A glutamate at the end of a helix, with an arginine close by on either side, marks this site on the bacterial very short patch repair endonuclease. Beside that charged cluster, the helix joins a neighbouring one to form a largely hydrophobic surface. The binder is a 115-residue nanobody, numbered sequentially rather than by an antibody scheme. All structures and outcomes here are computed predictions, untested by experiment.

Target sequence: MDIFTPEKRSELMRKVKTSSTGPEVKLRRLLRVAGIRGYRIKNNLPGRPDVVFPKRKVAIFVDGCFWHGCPVCNKKPKTNAEFWRRKIKENRQRDARVDELLARQGWSVVRIWEHELKKAPQEAVARVIRALEGRSGL

Starting nanobody: QVQLQESGGGLVQAGGSLRLSCAVSGIDFKKYNFYWYRQAPGKQRELVAIIHRRGRPIYADSAKGRFTISRDNTKNTVYLQMDNLKPEDTAVYYCNAERKYDQYWGQGTQVTVSS

Predicted starting complex, target first:
Amino acid sequence: MDIFTPEKRSELMRKVKTSSTGPEVKLRRLLRVAGIRGYRIKNNLPGRPDVVFPKRKVAIFVDGCFWHGCPVCNKKPKTNAEFWRRKIKENRQRDARVDELLARQGWSVVRIWEHELKKAPQEAVARVIRALEGRSGL
Amino acid sequence: QVQLQESGGGLVQAGGSLRLSCAVSGIDFKKYNFYWYRQAPGKQRELVAIIHRRGRPIYADSAKGRFTISRDNTKNTVYLQMDNLKPEDTAVYYCNAERKYDQYWGQGTQVTVSS
Repeated sequence: MDIFTPEKRSELMRKVKTSSTGPEVKLRRLLRVAGIRGYRIKNNLPGRPDVVFPKRKVAIFVDGCFWHGCPVCNKKPKTNAEFWRRKIKENRQRDARVDELLARQGWSVVRIWEHELKKAPQEAVARVIRALEGRSGL
Repeated sequence: QVQLQESGGGLVQAGGSLRLSCAVSGIDFKKYNFYWYRQAPGKQRELVAIIHRRGRPIYADSAKGRFTISRDNTKNTVYLQMDNLKPEDTAVYYCNAERKYDQYWGQGTQVTVSS
């Protein structure tokens, strides 16, 4: 049990609350509710997937809709449009390279958009279940 | 032969309730995950609820708080209790069983909610 001053404890709880509301945290909570275990959030794999299942070799990315150029949420930036268009293109090319590297290492990659987690969390969980069930015994 | 037979659909007034059943034979029921999907006319099939073989249910936002998926491993049956039904819930409801690469579908049962 950690011993903290009241002021420090309050600061730490605020930081935990902020991190607890991220899309990747929502995915982890849904996995726990569904009874899905055996994942890790820290790894040294190409692209550093947000969630990995080492035994089943399944890697999950939660992609920000803006940064990765989601075709459904693809809003144009107000300023520096050429810079951002180029940056998004580079991100998509890196994503494709990462997917290929992971596939060569025998990993199955699941990419979930942030908006998918917001609008249809059950669909996102179903995709994870299918990846895990299809990779059983790999 | 694997069979998934849905029942319990029908016509109901808004605010009413229905309980859908999916009787399953020909597989080792307790090892499968079960899903309820629905498809309204002119729309794509959508996932309503999941019951993982070892977990608590996961629901679509449209179903949360009103629908309850459950499974009975002794009767090899999956249920969808649907309460406070709305006209927007009108659809054909399908039961789906999945394990690894195995996937089986029922024929569907019509649910019609009148205003």

That glutamate, target Glu133, initially meets Arg53 and Lys100 of the binder, while target Arg130 pairs with binder Glu98. On the hydrophobic side, CDR2 residues Ile50, His52 and Ile58 cover a patch that includes target Leu30, Val33, Val125 and Ile129.

## Trial 1: R56G

As a result of R56G in CDR2, predicted affinity toward the target is gained. Binder Arg56 forms a hydrogen bond with target Val33 through the backbone alone, and the glycine only grazes Val33 and Ala34. Elsewhere, binder His52 gains contact with target Ile36, Lys100 trades packing on target Glu133 for a backbone hydrogen bond, and Arg53 approaches the like charge of the target's own Arg56. A small, flexible residue may let the loop settle more comfortably. This variant becomes the current lead.

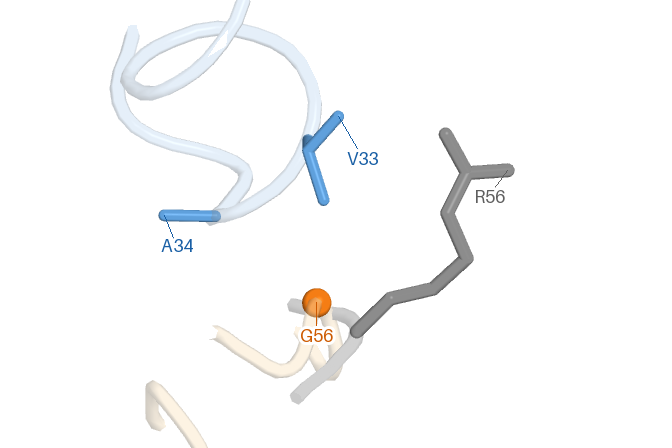
R56G beside target Val33 and Ala34, with the old side chain in gray, the new residue in orange and the target's residues in blue. In every panel, a dashed line is a polar contact in that particular model; the description keeps to bonds found in a majority of the models.

## Trial 2: G56I and Y101N

The G56I and Y101N substitutions are thought to leave the binder far less able to bind the target. In the current lead, CDR3 residue Tyr101 lies against target Gly134 and hydrogen bonds to its backbone. Asparagine offers less surface there, while isoleucine may restrict CDR2. The variant has no reliable modelled pose, and neither substitution can be singled out.

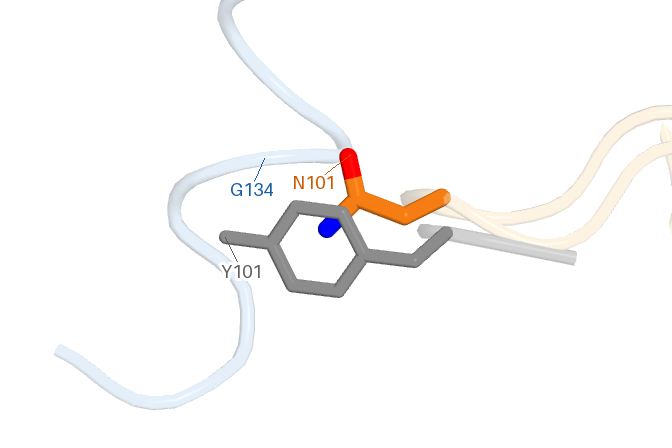
Y101N near target Gly134, with the variant overlaid on the earlier design's pose.

## Trial 3: K100G

With K100G in CDR3, the binder is expected to bind much less tightly. Lys100 makes a backbone hydrogen bond to target Glu133, which glycine could in principle keep, yet no dependable binding arrangement emerges. Added flexibility or the lost positive charge may unsettle the loop in this sequence context.

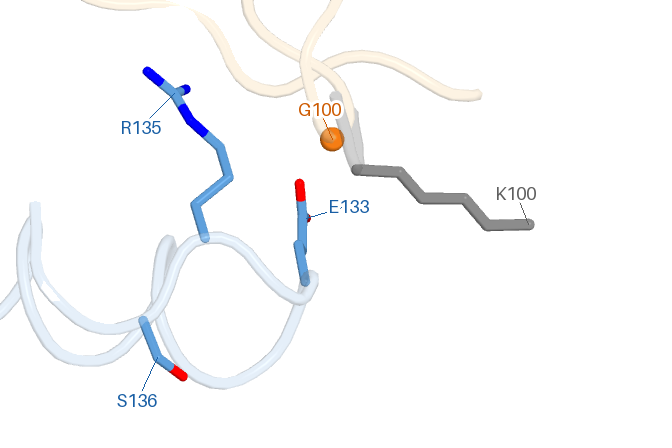
K100G with target Glu133, Arg135 and Ser136.

## Trial 4: I50Y and H52F

After I50Y and H52F, the binder is predicted to hold the target far more loosely than the current lead does. Ile50 rests on target Gln122, Val125 and Ala126, while His52 touches target Ile36 and Ile129 and hydrogen bonds to the backbone of Ala34. The variant cannot be placed with confidence. Larger rings may overcrowd this surface, and phenylalanine cannot supply the histidine's hydrogen bond.

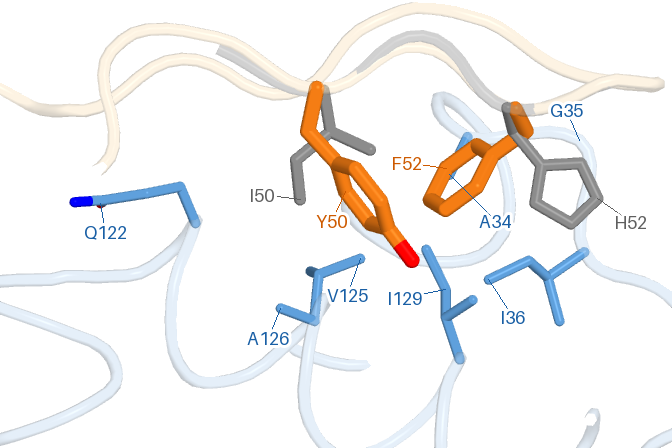
I50Y and H52F superposed on the earlier pose, among target residues including Ala34, Ile36, Gln122, Val125 and Ile129.

## Trial 5: G56A and I58V

Together, G56A and I58V appear strongly detrimental to predicted binding. Binder Ile58 spans both target helices, touching Leu30, Val33 and Ala34 on one and Gln122 and Val125 on the other. Valine shortens that reach, and alanine adds a methyl group at a position close to target Val33. With no trustworthy pose, this pair alone does not show which matters more.

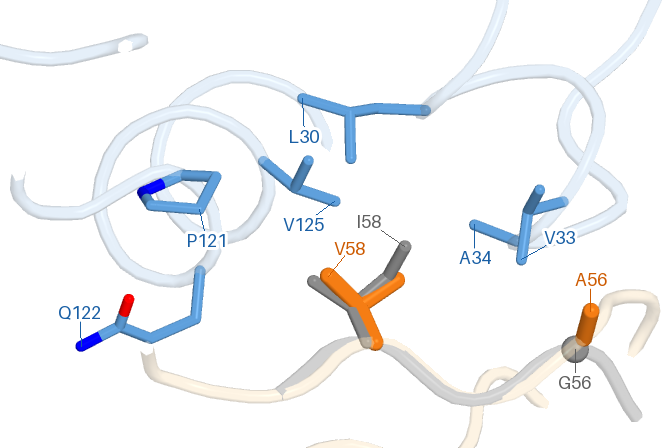
G56A and I58V laid onto the earlier pose, with target Leu30, Val33, Ala34, Pro121, Gln122 and Val125.

## Trial 6: Y59H

Consider Y59H in CDR2: relative to the current lead, computed affinity is neither raised nor lowered. Tyrosine and histidine both just brush target Pro121 and Gln122, which suggests a peripheral position. Binder Asp61 gains contact with target Pro121, and Lys100 loses its backbone hydrogen bond to target Glu133. The current lead keeps Tyr59.

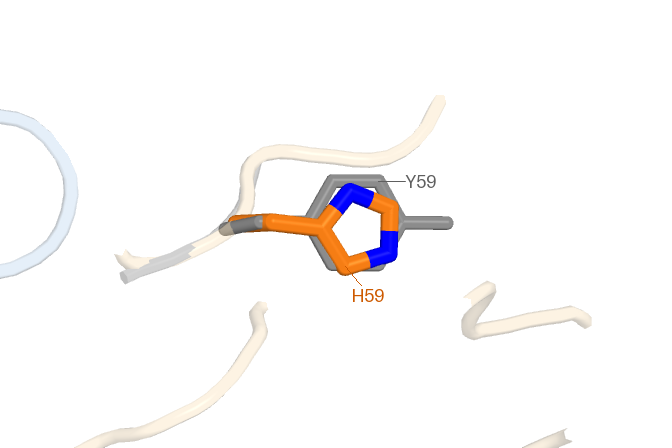
Y59H, with no target residue near enough to be drawn.

## Trial 7: N33Y and K100L

As a result of N33Y and K100L, much predicted affinity is lost. Both positions hydrogen bond to target Glu133 in the current lead, Asn33 from CDR1 and Lys100 through its backbone. The variant finds no convincing pose. Tyrosine may be too long to take over the asparagine's role, and leucine removes a positive charge near the glutamate.

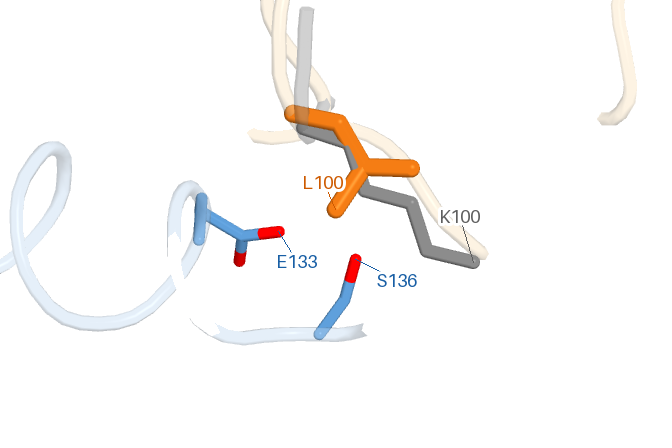
K100L overlaid on the earlier pose, beside target Glu133 and Ser136.

## Trial 8: I58V

On its own, I58V is predicted to leave the binder much less able to bind the target. Valine still touches target Ala34, Gln122 and Val125, but it loses the isoleucine's contact with Leu30 and Val33. One missing carbon apparently leaves this hydrophobic patch underfilled. That could account for the result of trial 5 without any contribution from G56A.

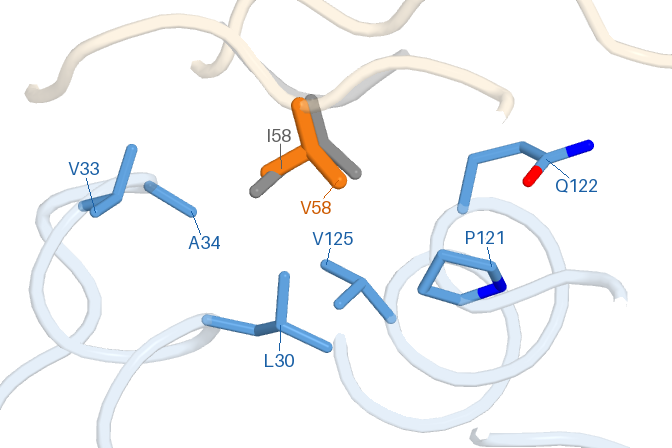
I58V against target Leu30, Val33, Ala34, Pro121, Gln122 and Val125.

## Trial 9: I58L and Y59F

With I58L and Y59F, the binder is expected to bind far less tightly. Leucine matches isoleucine in size but branches differently, so it may fit poorly between the target helices. Phenylalanine removes only a hydroxyl from a residue that hardly meets the target. Position 58 is thus the likelier cause, though the substitutions are not separated and the pose is uncertain.

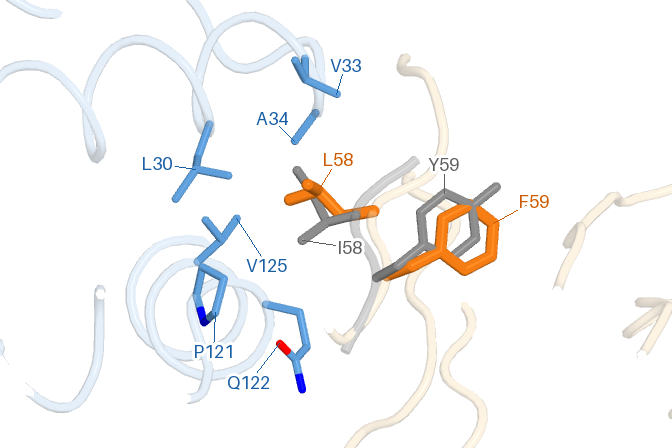
I58L and Y59F with target Leu30, Val33, Ala34, Pro121, Gln122 and Val125.

## Trial 10: R54L

After R54L in CDR2, the modelled binder holds the target much more loosely than the current lead does. Arg54 makes only glancing contact with target Gly35, and the leucine variant has no reliable placement. The contacts do not explain so large a loss.

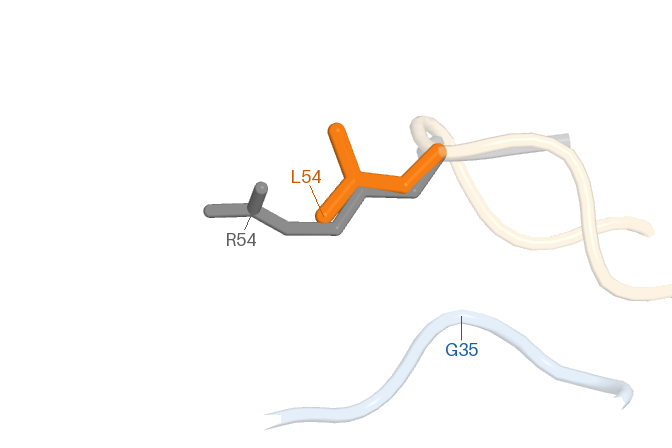
R54L superposed on the earlier pose, near target Gly35.

## Trial 11: P57V and I58R

The pair P57V and I58R appears highly detrimental to computed binding. Binder Pro57 only skims target Val33, but its ring may help shape CDR2. Arginine would bring a long, charged side chain into the hydrophobic patch that Ile58 fills. Either could explain why no credible complex is predicted.

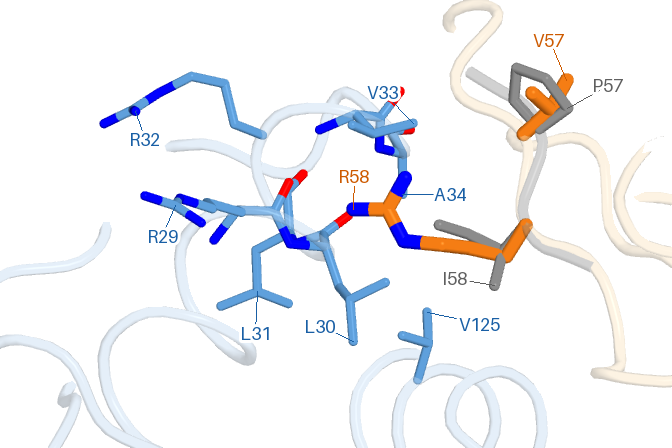
P57V and I58R laid onto the earlier pose, with target Arg29 through Ala34 and Val125.

## Trial 12: E98L and K100G

Consider E98L with K100G, both in CDR3: relative to the current lead, predicted affinity is raised. Binder Glu98 gives up its packing and salt bridge with target Arg130, and the leucine lies against target Glu133 instead. Gly100 retains the backbone hydrogen bond to Glu133.

Since K100G alone fares so poorly in trial 3, its effect evidently depends on position 98. Perhaps removing Lys100 leaves Glu98 uncompensated near the target's glutamate, and leucine relieves that repulsion. E98L is not tried with Lys100 in place, so the gain belongs to the pair. Both join R56G in the current lead.

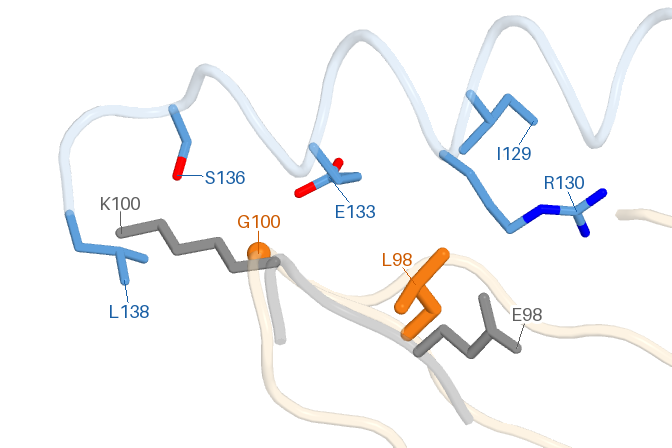
E98L and K100G with target Ile129, Arg130, Glu133, Ser136 and Leu138.

## Trial 13: Y59F and G100L

As a result of Y59F and G100L, a great deal of predicted affinity is lost. Tyr59 remains at the fringe of the interface, whereas Gly100 bonds to target Glu133 through its backbone. The variant lacks a dependable pose. Size alone is an incomplete explanation, since lysine makes the same bond earlier, but a branched leucine may not suit this loop.

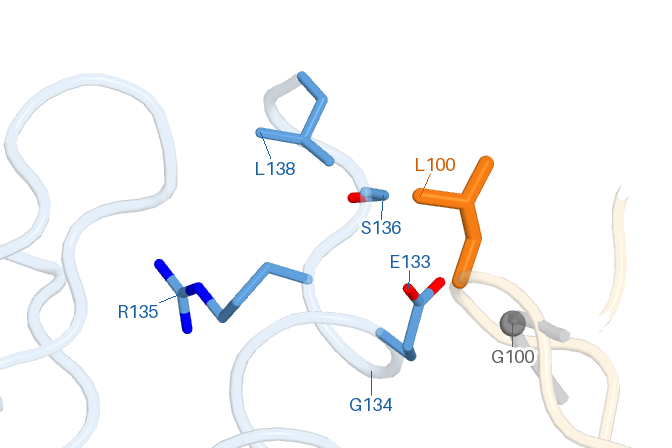
G100L with target Glu133, Gly134, Arg135, Ser136 and Leu138.

## Trial 14: N33Q and G56L

The N33Q and G56L variant is predicted to be far less able to bind the target. In the current lead, Asn33 hydrogen bonds to target Glu133, and Gly56 now pairs backbone to backbone with target Val33. Glutamine's extra length could misplace its amide, and leucine could hinder the close approach of CDR2. No reliable structure is available to distinguish these possibilities.

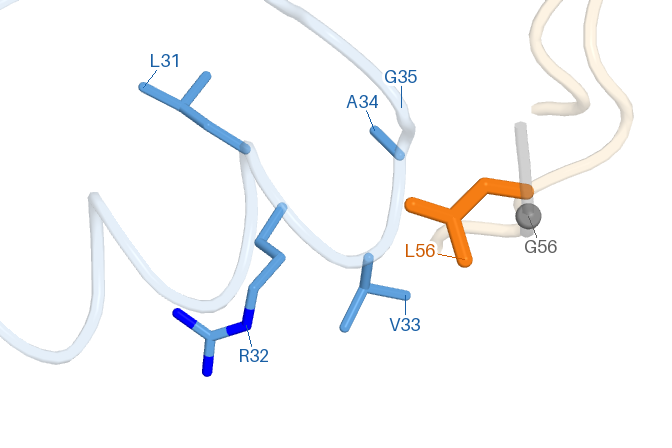
G56L overlaid on the earlier pose, beside target Leu31 through Gly35.

## Trial 15: Y59L

With Y59L, the binder is expected to bind about as tightly as before. Leucine, like tyrosine and histidine, scarcely reaches target Pro121 and Gln122. Position 59 therefore seems to need neither a ring nor a hydroxyl. The current lead is unchanged.

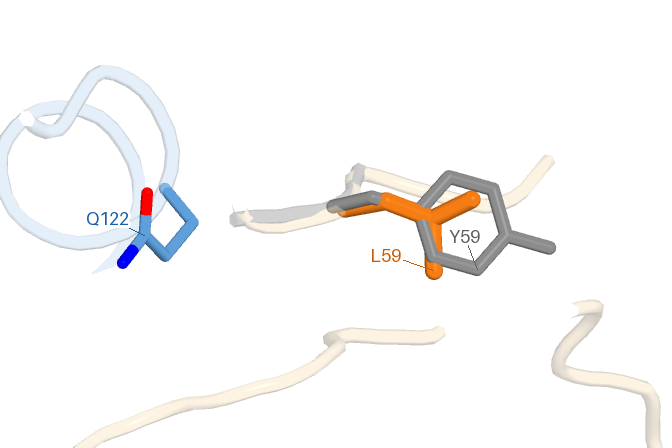
Y59L near target Gln122.

## Trial 16: G100L and Y101L

After G100L and Y101L, the binder is predicted to hold the target far more loosely than the current lead does. Gly100 and Tyr101 engage target Glu133 and Gly134, where the helix gives way to a loop, and the variant has no well-defined pose. Every variant with Leu100 or without Tyr101 fares poorly, but each carries a second substitution, so the individual costs are unknown.

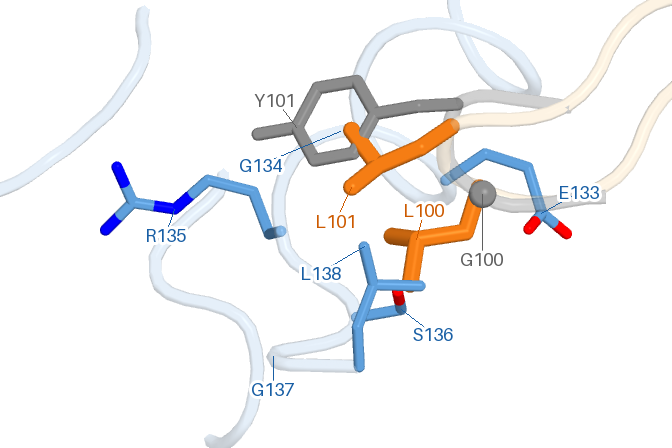
G100L and Y101L superposed on the earlier pose, along target Glu133 through Leu138.

## Trial 17: N33H and Q103E

Together, N33H and Q103E appear beneficial to predicted binding. In CDR1, histidine preserves the asparagine's hydrogen bond to target Glu133 and adds packing against Ile129 and Glu133. In CDR3, Gln103 has no consistent target contact, whereas glutamate forms salt bridges with target Arg130 and Arg135.

Target Arg135 also gains packing from binder Leu98 and backbone hydrogen bonds from Gly100 and Tyr101. Binder Arg53 no longer sits near target Arg56, and Gly56 loses its backbone bond to target Val33. The new negative charge plausibly draws Arg135 against CDR3, although the credit cannot be divided between the substitutions. Both are carried forward.

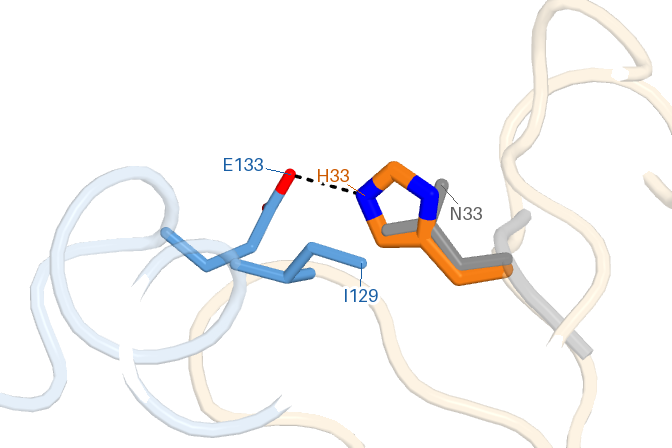
N33H with target Ile129 and Glu133.

## The resulting design

The best design carries N33H, R56G, E98L, K100G and Q103E. It is predicted to bind far better than the starting nanobody, and its interface is modelled with confidence.

Final sequence: QVQLQESGGGLVQAGGSLRLSCAVSGIDFKKYHFYWYRQAPGKQRELVAIIHRRGGPIYADSAKGRFTISRDNTKNTVYLQMDNLKPEDTAVYYCNALRGYDEYWGQGTQVTVSS

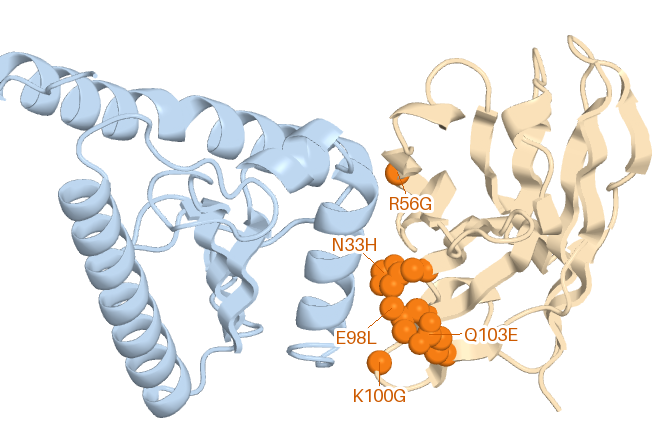
The whole final complex, with the target in pale blue, the binder in pale orange and the side chains that differ from the start as orange spheres.

## What this target wants from a binder

On the hydrophobic side, the predictions favor a close fit. Binder Ile58 is the clearest case, since even valine is costly, and variants carrying leucine or arginine there also fare poorly. Ile50 and His52 cover the adjoining surface and are better not enlarged together, while framework residues Leu47 and Ala60 rest on target Gln122. Glycine is favored at position 56, and position 59 tolerates histidine or leucine.

On the charged side, the predictions favor a compact hydrogen-bonding residue at binder position 33 facing target Glu133, together with an acidic residue at 103 facing target Arg130 and Arg135. Leu98 paired with Gly100, followed by Tyr101, suits the end of the helix and the loop beyond it.

They argue against introducing Gly100 while Glu98 remains and, less directly, against Leu100, bulky hydrophobic residues at 56 and the loss of Tyr101. They also disfavor leucine in place of binder Arg54. That arginine ends up near the like charge of target Arg37, but the one substitution tried there carries a large predicted cost.